# A nanobody against a YwqK family antitoxin

A glutamate sits in a loop of this target, right beside a second one on the adjoining strand. Together they form an acidic patch on a YwqK family antitoxin from Nocardiopsaceae, and the starting nanobody met it with arginines and a tryptophan.

Target sequence, possibly a single domain: MRRIDAEDLDLLEETGAVLRGRGFTGRVVETEETGVTARTFVNGVASGPDIAWNSDGRVVSLGNLATGGLPVGPSHHWDAEGRLVFEYVNDVSGNHRLSLRWDTEGRLVSEERHRAQFGRFDPATGEQRPAPWL

Starting nanobody: QVQLVESGGALVQPGGSLRLSCAASGFPVEFYLMRWYRQAPGKEREWVAGMGRNDGKTSYEDSVKGRFTISRDDARNTVYLQMNSLKPEDTAVYYCNVKYYRDYWGQGTQVTVSS

The two are predicted to dock like this:
Amino acid sequence: MRRIDAEDLDLLEETGAVLRGRGFTGRVVETEETGVTARTFVNGVASGPDIAWNSDGRVVSLGNLATGGLPVGPSHHWDAEGRLVFEYVNDVSGNHRLSLRWDTEGRLVSEERHRAQFGRFDPATGEQRPAPWL
Amino acid sequence: QVQLVESGGALVQPGGSLRLSCAASGFPVEFYLMRWYRQAPGKEREWVAGMGRNDGKTSYEDSVKGRFTISRDDARNTVYLQMNSLKPEDTAVYYCNVKYYRDYWGQGTQVTVSS
């Protein structure tokens, strides 16, 4: 899979990446004020793994995007010491279904579960939309 | 649903202090880069401060360094901007921002520094 720095793209928008007039396919690395992110694109559209590191080079979040940049499935979050402290789960429509929080000793201290909320976001644009079964 | 709601903007005199709040929902603030921006009339929106993912490292625009402090309360899912030694040039609408998987913005809160 190709990797490119975000500054080397012709265009990088929230859900779009273009190189030499074509949709970029690969991993785009972006340097932030206090860390680094890598986001996956397929034919210029955000889709696949989404990873962030802090300024010390430790992984702090790992998640996945559905086509169009909508978070899907679990995302995992670590504290600065490398302990898993939070998990946030979205269904394929982008609805929050579960969050789990652990303390620094690995004990589960919070669990929030939700029934499905349907038809919330357009995966290509990120705009809220009616449920598809209505 | 990602939502950001700013509050705390007011009219204050030069040298005064003010604390802005950004209440967030739909994502946990502690794991994402949270930023404050401001926009004065007729000017482009400019970055003011940022707080890094989980490690709490902060960064500031030079003109506010030493006067402004970004912080967060993870239990309330809220980010703050403490503004001290306010100057007339700090007058702007202040916006909270997160880059979750796209940029999300609040509607802003007006800060006016005037004698």
């Amino acid at each position: 899979m190709r990797r490119i720095d975000a500054e080397d793209l012709d265009l990088l928008e929230e859900t779009g990446a273009v190189l030499r007039g074509r949709g970029f396919t690969g991993r785009v690395v972006e340097t932030e004020e206090t860390g680094v992110t890598a986001r996956t694109f397929v034919n210029g559209v955000a889709s696949g793994p989404d990873i962030a590191w802090n300024s010390d080079g430790r992984v702090v979040s790992l998640g996945n995007l559905a086509t169009g940049g909508l978070p899907v499935g679990p995302s995992h979050h670590w504290d600065a010491e490398g302990r898993l402290v939070f998990e946030y789960v979205n269904d394929v429509s982008g609805n929050h279904r579960l969050s789990l929080r652990w303390d620094t000793e690995g004990r589960l201290v919070s669990e929030e579960r939700h029934r499905a909320q349907f038809g919330r976001f357009d995966p290509a644009t990120g705009e809220q939309r009616p449920a598809p079964w209505l | 649903q990602v939502q950001l709601v700013e509050s705390g903007g007011a009219l204050v005199q030069p040298g005064g202090s003010l604390r802005l709040s950004c209440a967030a929902s739909g994502f946990p603030v502690e794991f994402y880069l949270m930023r404050w921006y401001r926009q004065a009339p007729g000017k482009e929106r400019e970055w003011v401060a940022g707080m890094g993912r989980n490690d709490g490292k902060t960064s500031y625009e030079d003109s506010v360094k030493g006067r402004f402090t970004i912080s967060r309360d993870d239990a309330r899912n809220t980010v703050y901007l403490q503004m001290n030694s306010l100057k007339p040039e700090d007058t702007a609408v202040y916006y909270c921002n997160v880059k979750y998987y796209r940029d999300y913005w609040g509607q802003g809160t007006q800060v006016t520094v005037s004698s």

All structures and outcomes here were computed, so experiments might tell a different story. Numbering runs sequentially along each chain, without an antibody scheme.

The loop glutamate, the target's E33, faced the binder's R35 and W47, while its neighbor E32 paired with the binder's R53. CDR1 lay against the target's H77, V85 and F86, and CDR3 reached its E14 and P71. Each step made replacements in the working design, the best one so far.

## The CDR2 edge and its neighbors

The first step introduced K57G and R102Q, giving a weaker predicted binder. K57 had formed a salt bridge with the target's D56, and R102 one with its E14. Both positive charges were gone, but without a reliable pose the loss could not be assigned to either.

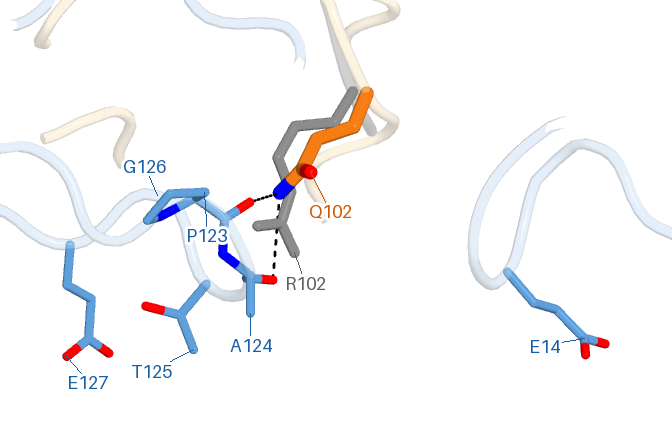
R102Q near the target's E14 and T125, with the old side chain gray, the new one orange and target residues blue. These views use one predicted model apiece and draw its polar contacts as dashes; the text follows the consensus of the predictions, so the two can differ.

With Y32W, the modelled association seemed to hold. Tryptophan rested against the target's H77 as tyrosine had, suggesting that the larger ring added little. The starting design stayed in place.

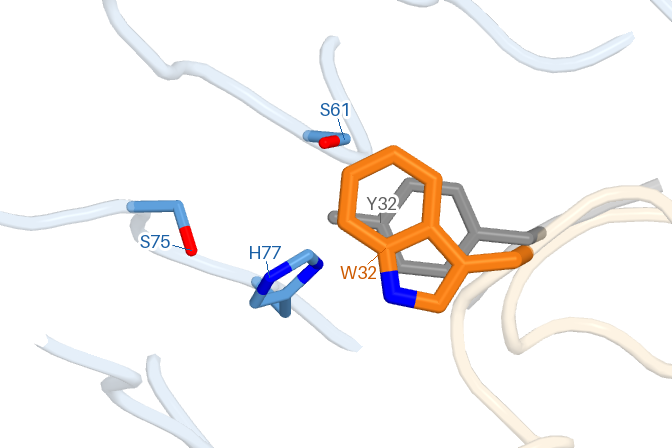
Y32W beside the target's S61, S75 and H77.

Grafting on Y32I, N54G and R102S left the predicted grip about the same. I32 lost steady contact with the target's H77, G54 gave up a hydrogen bond to its W78 backbone, and S102 lacked the salt bridge to its E14. The binder's R35, W47 and R53 also lost polar links to the acidic patch. Its F27 newly settled against the target's H77, F86 and Y88, perhaps compensating.

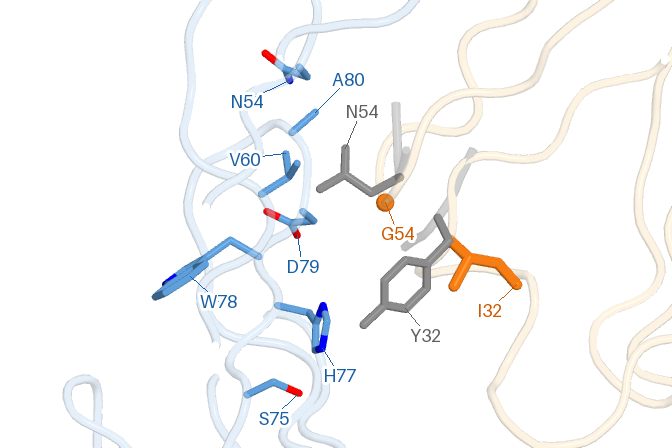
N54G and Y32I with the target's V60, H77, W78 and D79.

For N54A with K57G, predicted affinity was similar too. A54 only brushed the target's W78 and D79, and G57 could not bond to its S55 or D56. Those CDR2 contacts therefore looked dispensable, and K57G alone seemed an unlikely explanation for the first step.

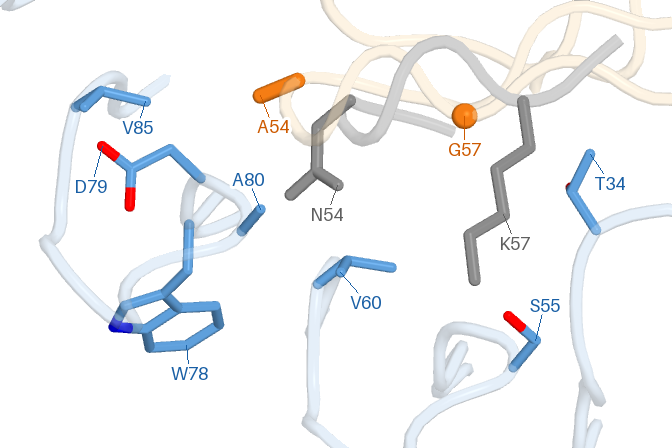
N54A and K57G near the target's T34, S55, W78 and D79.

## Around the target's E14 and W78

The F27I and D103N variant was predicted to be the stronger binder, and became the working design. I27, like the phenylalanine, only grazed the target's Y88. In CDR3, D103 had pressed one carboxylate against another, the target's E14, whereas N103 hydrogen bonded to it. Relieving that repulsion plausibly helped, even though the binder's R102 lost its salt bridge there, but neither replacement was tested alone.

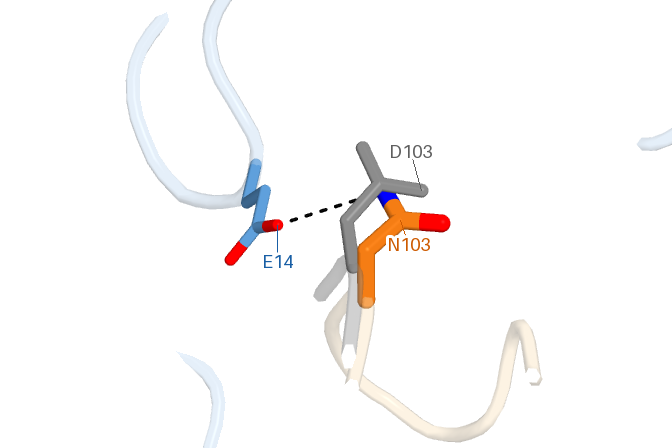
D103N beside the target's E14.

With P28K, N54S and S59N, the computed association seemed to improve, and all were carried forward. K28 kept proline's contact with the target's F86, and S54 kept the bond to its W78 backbone while nestling against its V60 and D79. N59 added a hydrogen bond to the target's E33 backbone, perhaps thanks to its longer reach. The binder's Y32 also gained one to the target's H77. The credit could not be divided.

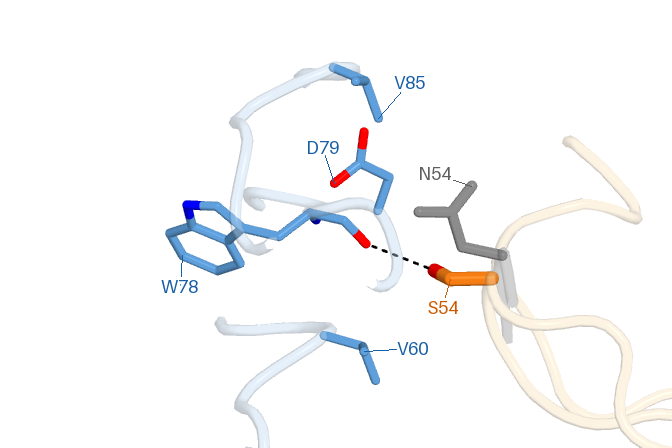
N54S among the target's V60, W78, D79 and V85.

## The acidic patch and the hydrophobic face

Adding G50A and R53I sharply loosened the predicted grip. In CDR2, A50 now pressed against the target's E33, and the binder's W47 lost its hydrogen bond to that residue. I53 still touched the target's V60 but could not replace arginine's salt bridge to its E32. Crowding, lost charge or both may have been responsible.

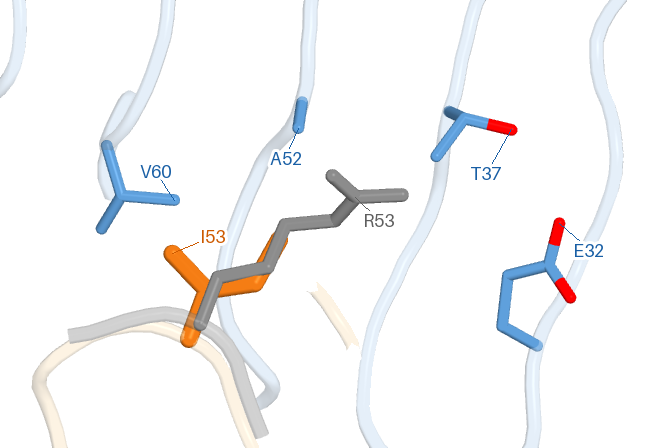
R53I with the target's E32, T37, A52 and V60.

For F31Y with N59Y, predicted affinity was far lower, and no dependable pose emerged. F31 had sat against the target's H77, V85 and F86, a largely nonpolar spot where a hydroxyl might fit poorly. Tyrosine at 59 also replaced the amide that had bonded to the target's E33 backbone, so either could have been costly.

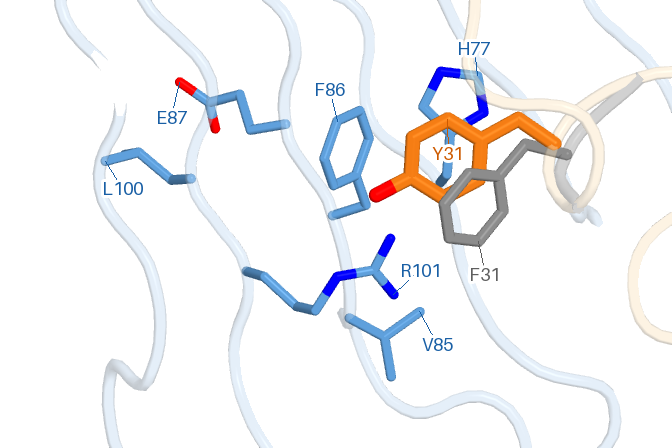
F31Y, laid onto the earlier pose, near the target's H77, V85 and F86.

The R53S and K99H variant was a much weaker binder in the model, again with no trustworthy pose. R53 had paired with the target's E32, and K99 with its E30 and E32. Short serine and mostly neutral histidine probably left those carboxylates without good partners.

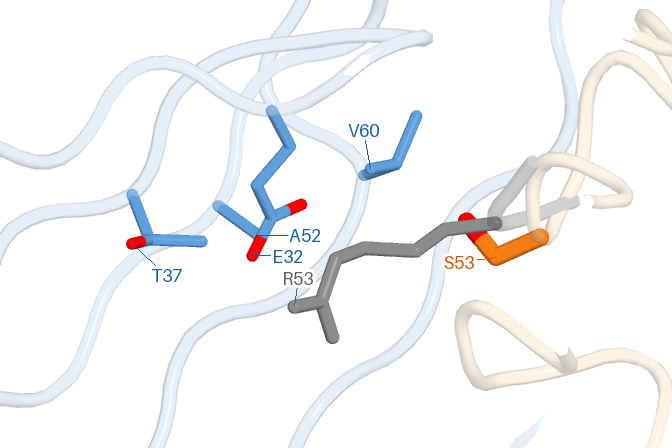
R53S, laid onto the earlier pose, near the target's E32, A52 and V60.

With F31H alone, the predicted association deteriorated badly, and the binder could not be placed with confidence. Histidine kept a ring but made it smaller and more polar. As the tyrosine variant had hinted, the target's H77, V85 and F86 seemed to prefer a purely hydrophobic one.

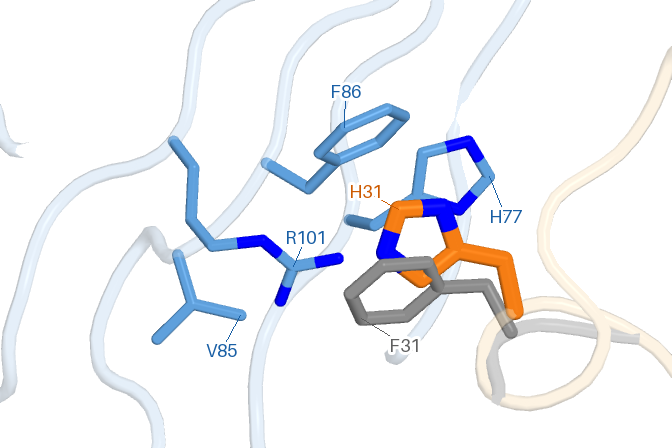
F31H, laid onto the earlier pose, beside the target's H77, V85 and F86.

## CDR3 and the target's E33

Grafting on Y101W left the modelled grip essentially unchanged, and tyrosine stayed. Tryptophan kept the backbone bond to the target's R39 and the contact with its P71. It reached the target's T15 and L70 but gave up a hydrogen bond to its G126 backbone, apparently an even trade.

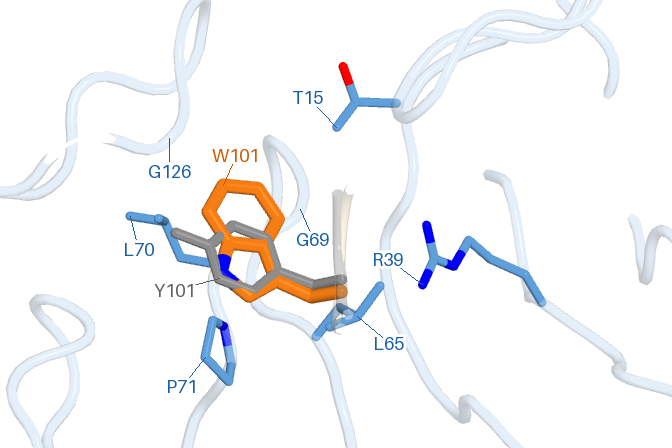
Y101W among the target's T15, R39, L70, P71 and G126.

For R35K with Y104D, predicted affinity was far lower, with no settled pose. R35 had formed a salt bridge with the target's E33, while Y104 had only skimmed its G126. Lysine might not have reproduced arginine's broad hydrogen bonding, or the new aspartate might have been unwelcome near an acidic surface.

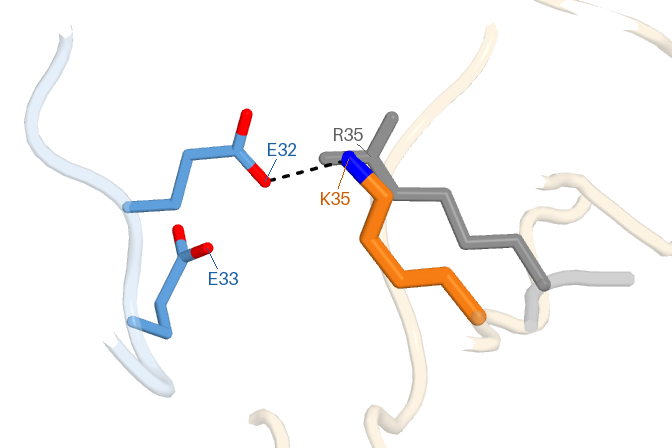
R35K beside the target's E32 and E33.

The R35E variant was also predicted to be a far weaker binder. No reliable pose was found, but the reversal would put a negative charge by the target's E32 and E33. Repulsion was a likely cause, since merely losing this salt bridge had been tolerated in the third step.

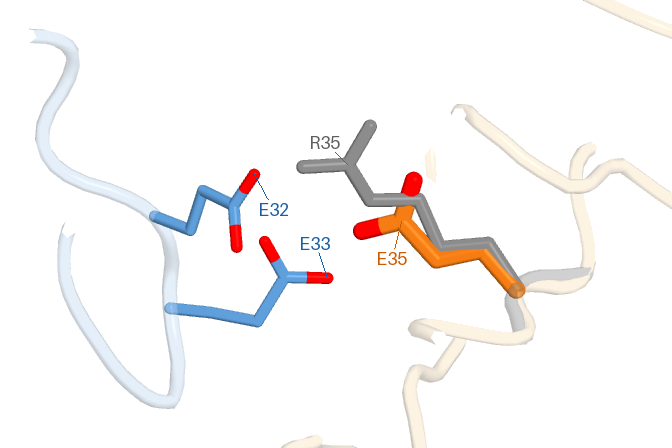
R35E, laid onto the earlier pose, near the target's E32 and E33.

## Along CDR1

With G26Y, the predicted association improved, and the variant became the working design. Glycine had only grazed the target's Y88. Tyrosine made a backbone hydrogen bond to that residue, lay against the target's H96 and bonded to its backbone. A large side chain apparently put unused surface to work.

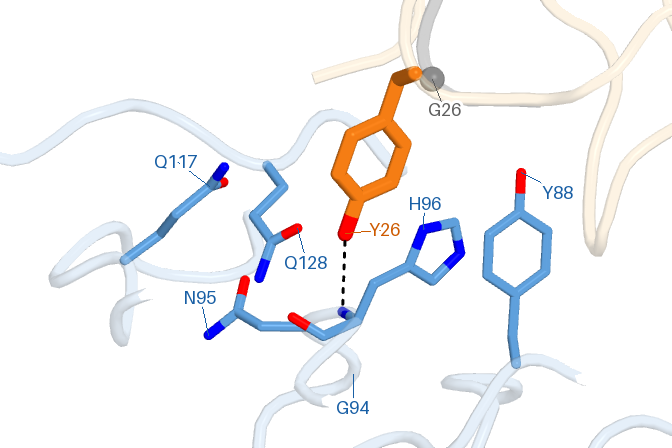
G26Y with the target's Y88, G94, N95 and H96.

Introducing L33N greatly loosened the computed grip. Leucine had rested against the target's E32 and E33, while asparagine bonded to its T34 instead. The binder's R35 and W47 lost their hold on the target's E33, and its K99 lay near the target's like-charged R39. Leucine's nonpolar bulk may have kept this region in register.

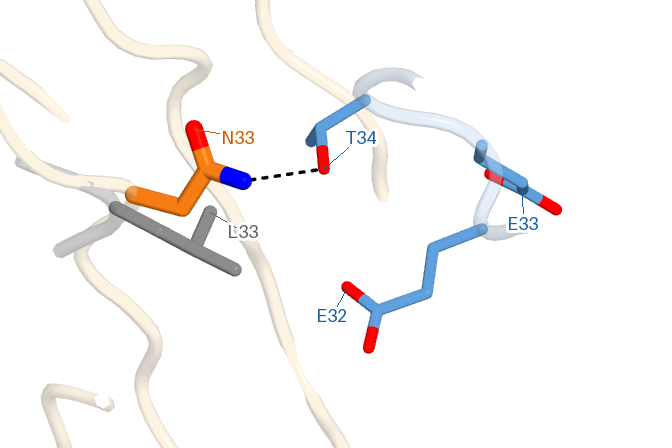
L33N near the target's E32, E33 and T34.

For Y26R, N59D and Y101L together, predicted affinity was far lower, and the pose shifted. R26 left the target's Y88 and H96 for its P130. D59 set a negative charge beside the target's E33 and lost the backbone bond. L101 retained only the target's P71, losing its R39, L70 and F121. Any of these could have contributed.

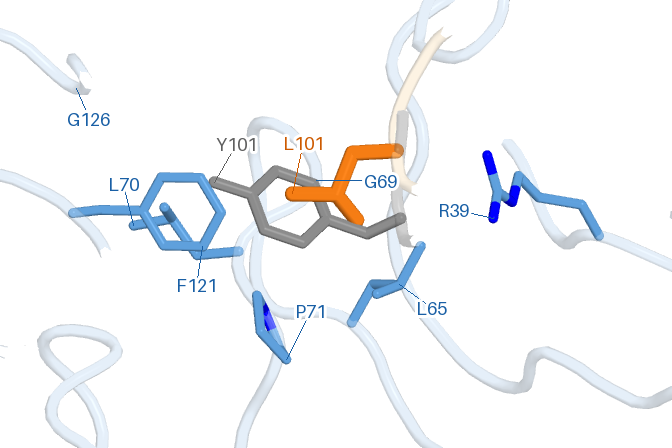
Y101L among the target's R39, L70, P71 and F121.

## What the target wants

The best design overall carried G26Y, F27I, P28K, N54S, S59N and D103N. It had a confidently modelled interface and was predicted to bind far better than the start.

Final nanobody: QVQLVESGGALVQPGGSLRLSCAASYIKVEFYLMRWYRQAPGKEREWVAGMGRSDGKTNYEDSVKGRFTISRDDARNTVYLQMNSLKPEDTAVYYCNVKYYRNYWGQGTQVTVSS

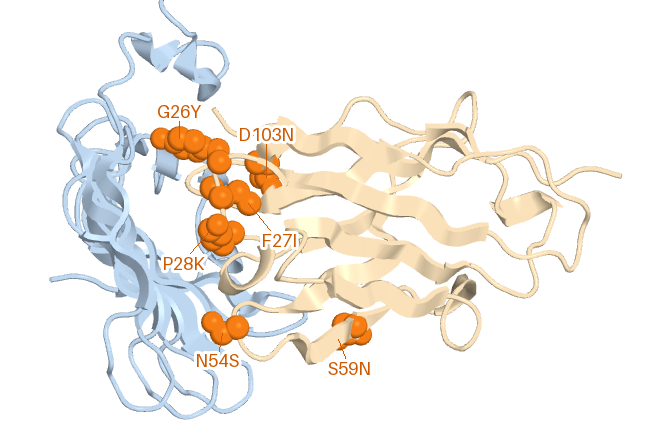
The final complex, with the target pale blue, the binder pale orange and side chains that differ from the start as orange spheres.

Replacements tested alone gave the clearest advice. The predictions favored phenylalanine at binder position 31 against the target's H77, V85 and F86, leucine at 33 against its E32 and E33, and tyrosine at 26 beside its H96. They also favored arginine at 35, facing the target's E33.

Less directly, they supported positive side chains at binder positions 53 and 99 for the acidic patch, and neutral amides at 59 and 103 for the target's E33 and E14. Either tyrosine or tryptophan suited binder position 101, while 32, 54 and 57 looked forgiving. The predictions argued against polar substitutes at binder positions 31 and 33, and against negative charge facing the target's glutamates.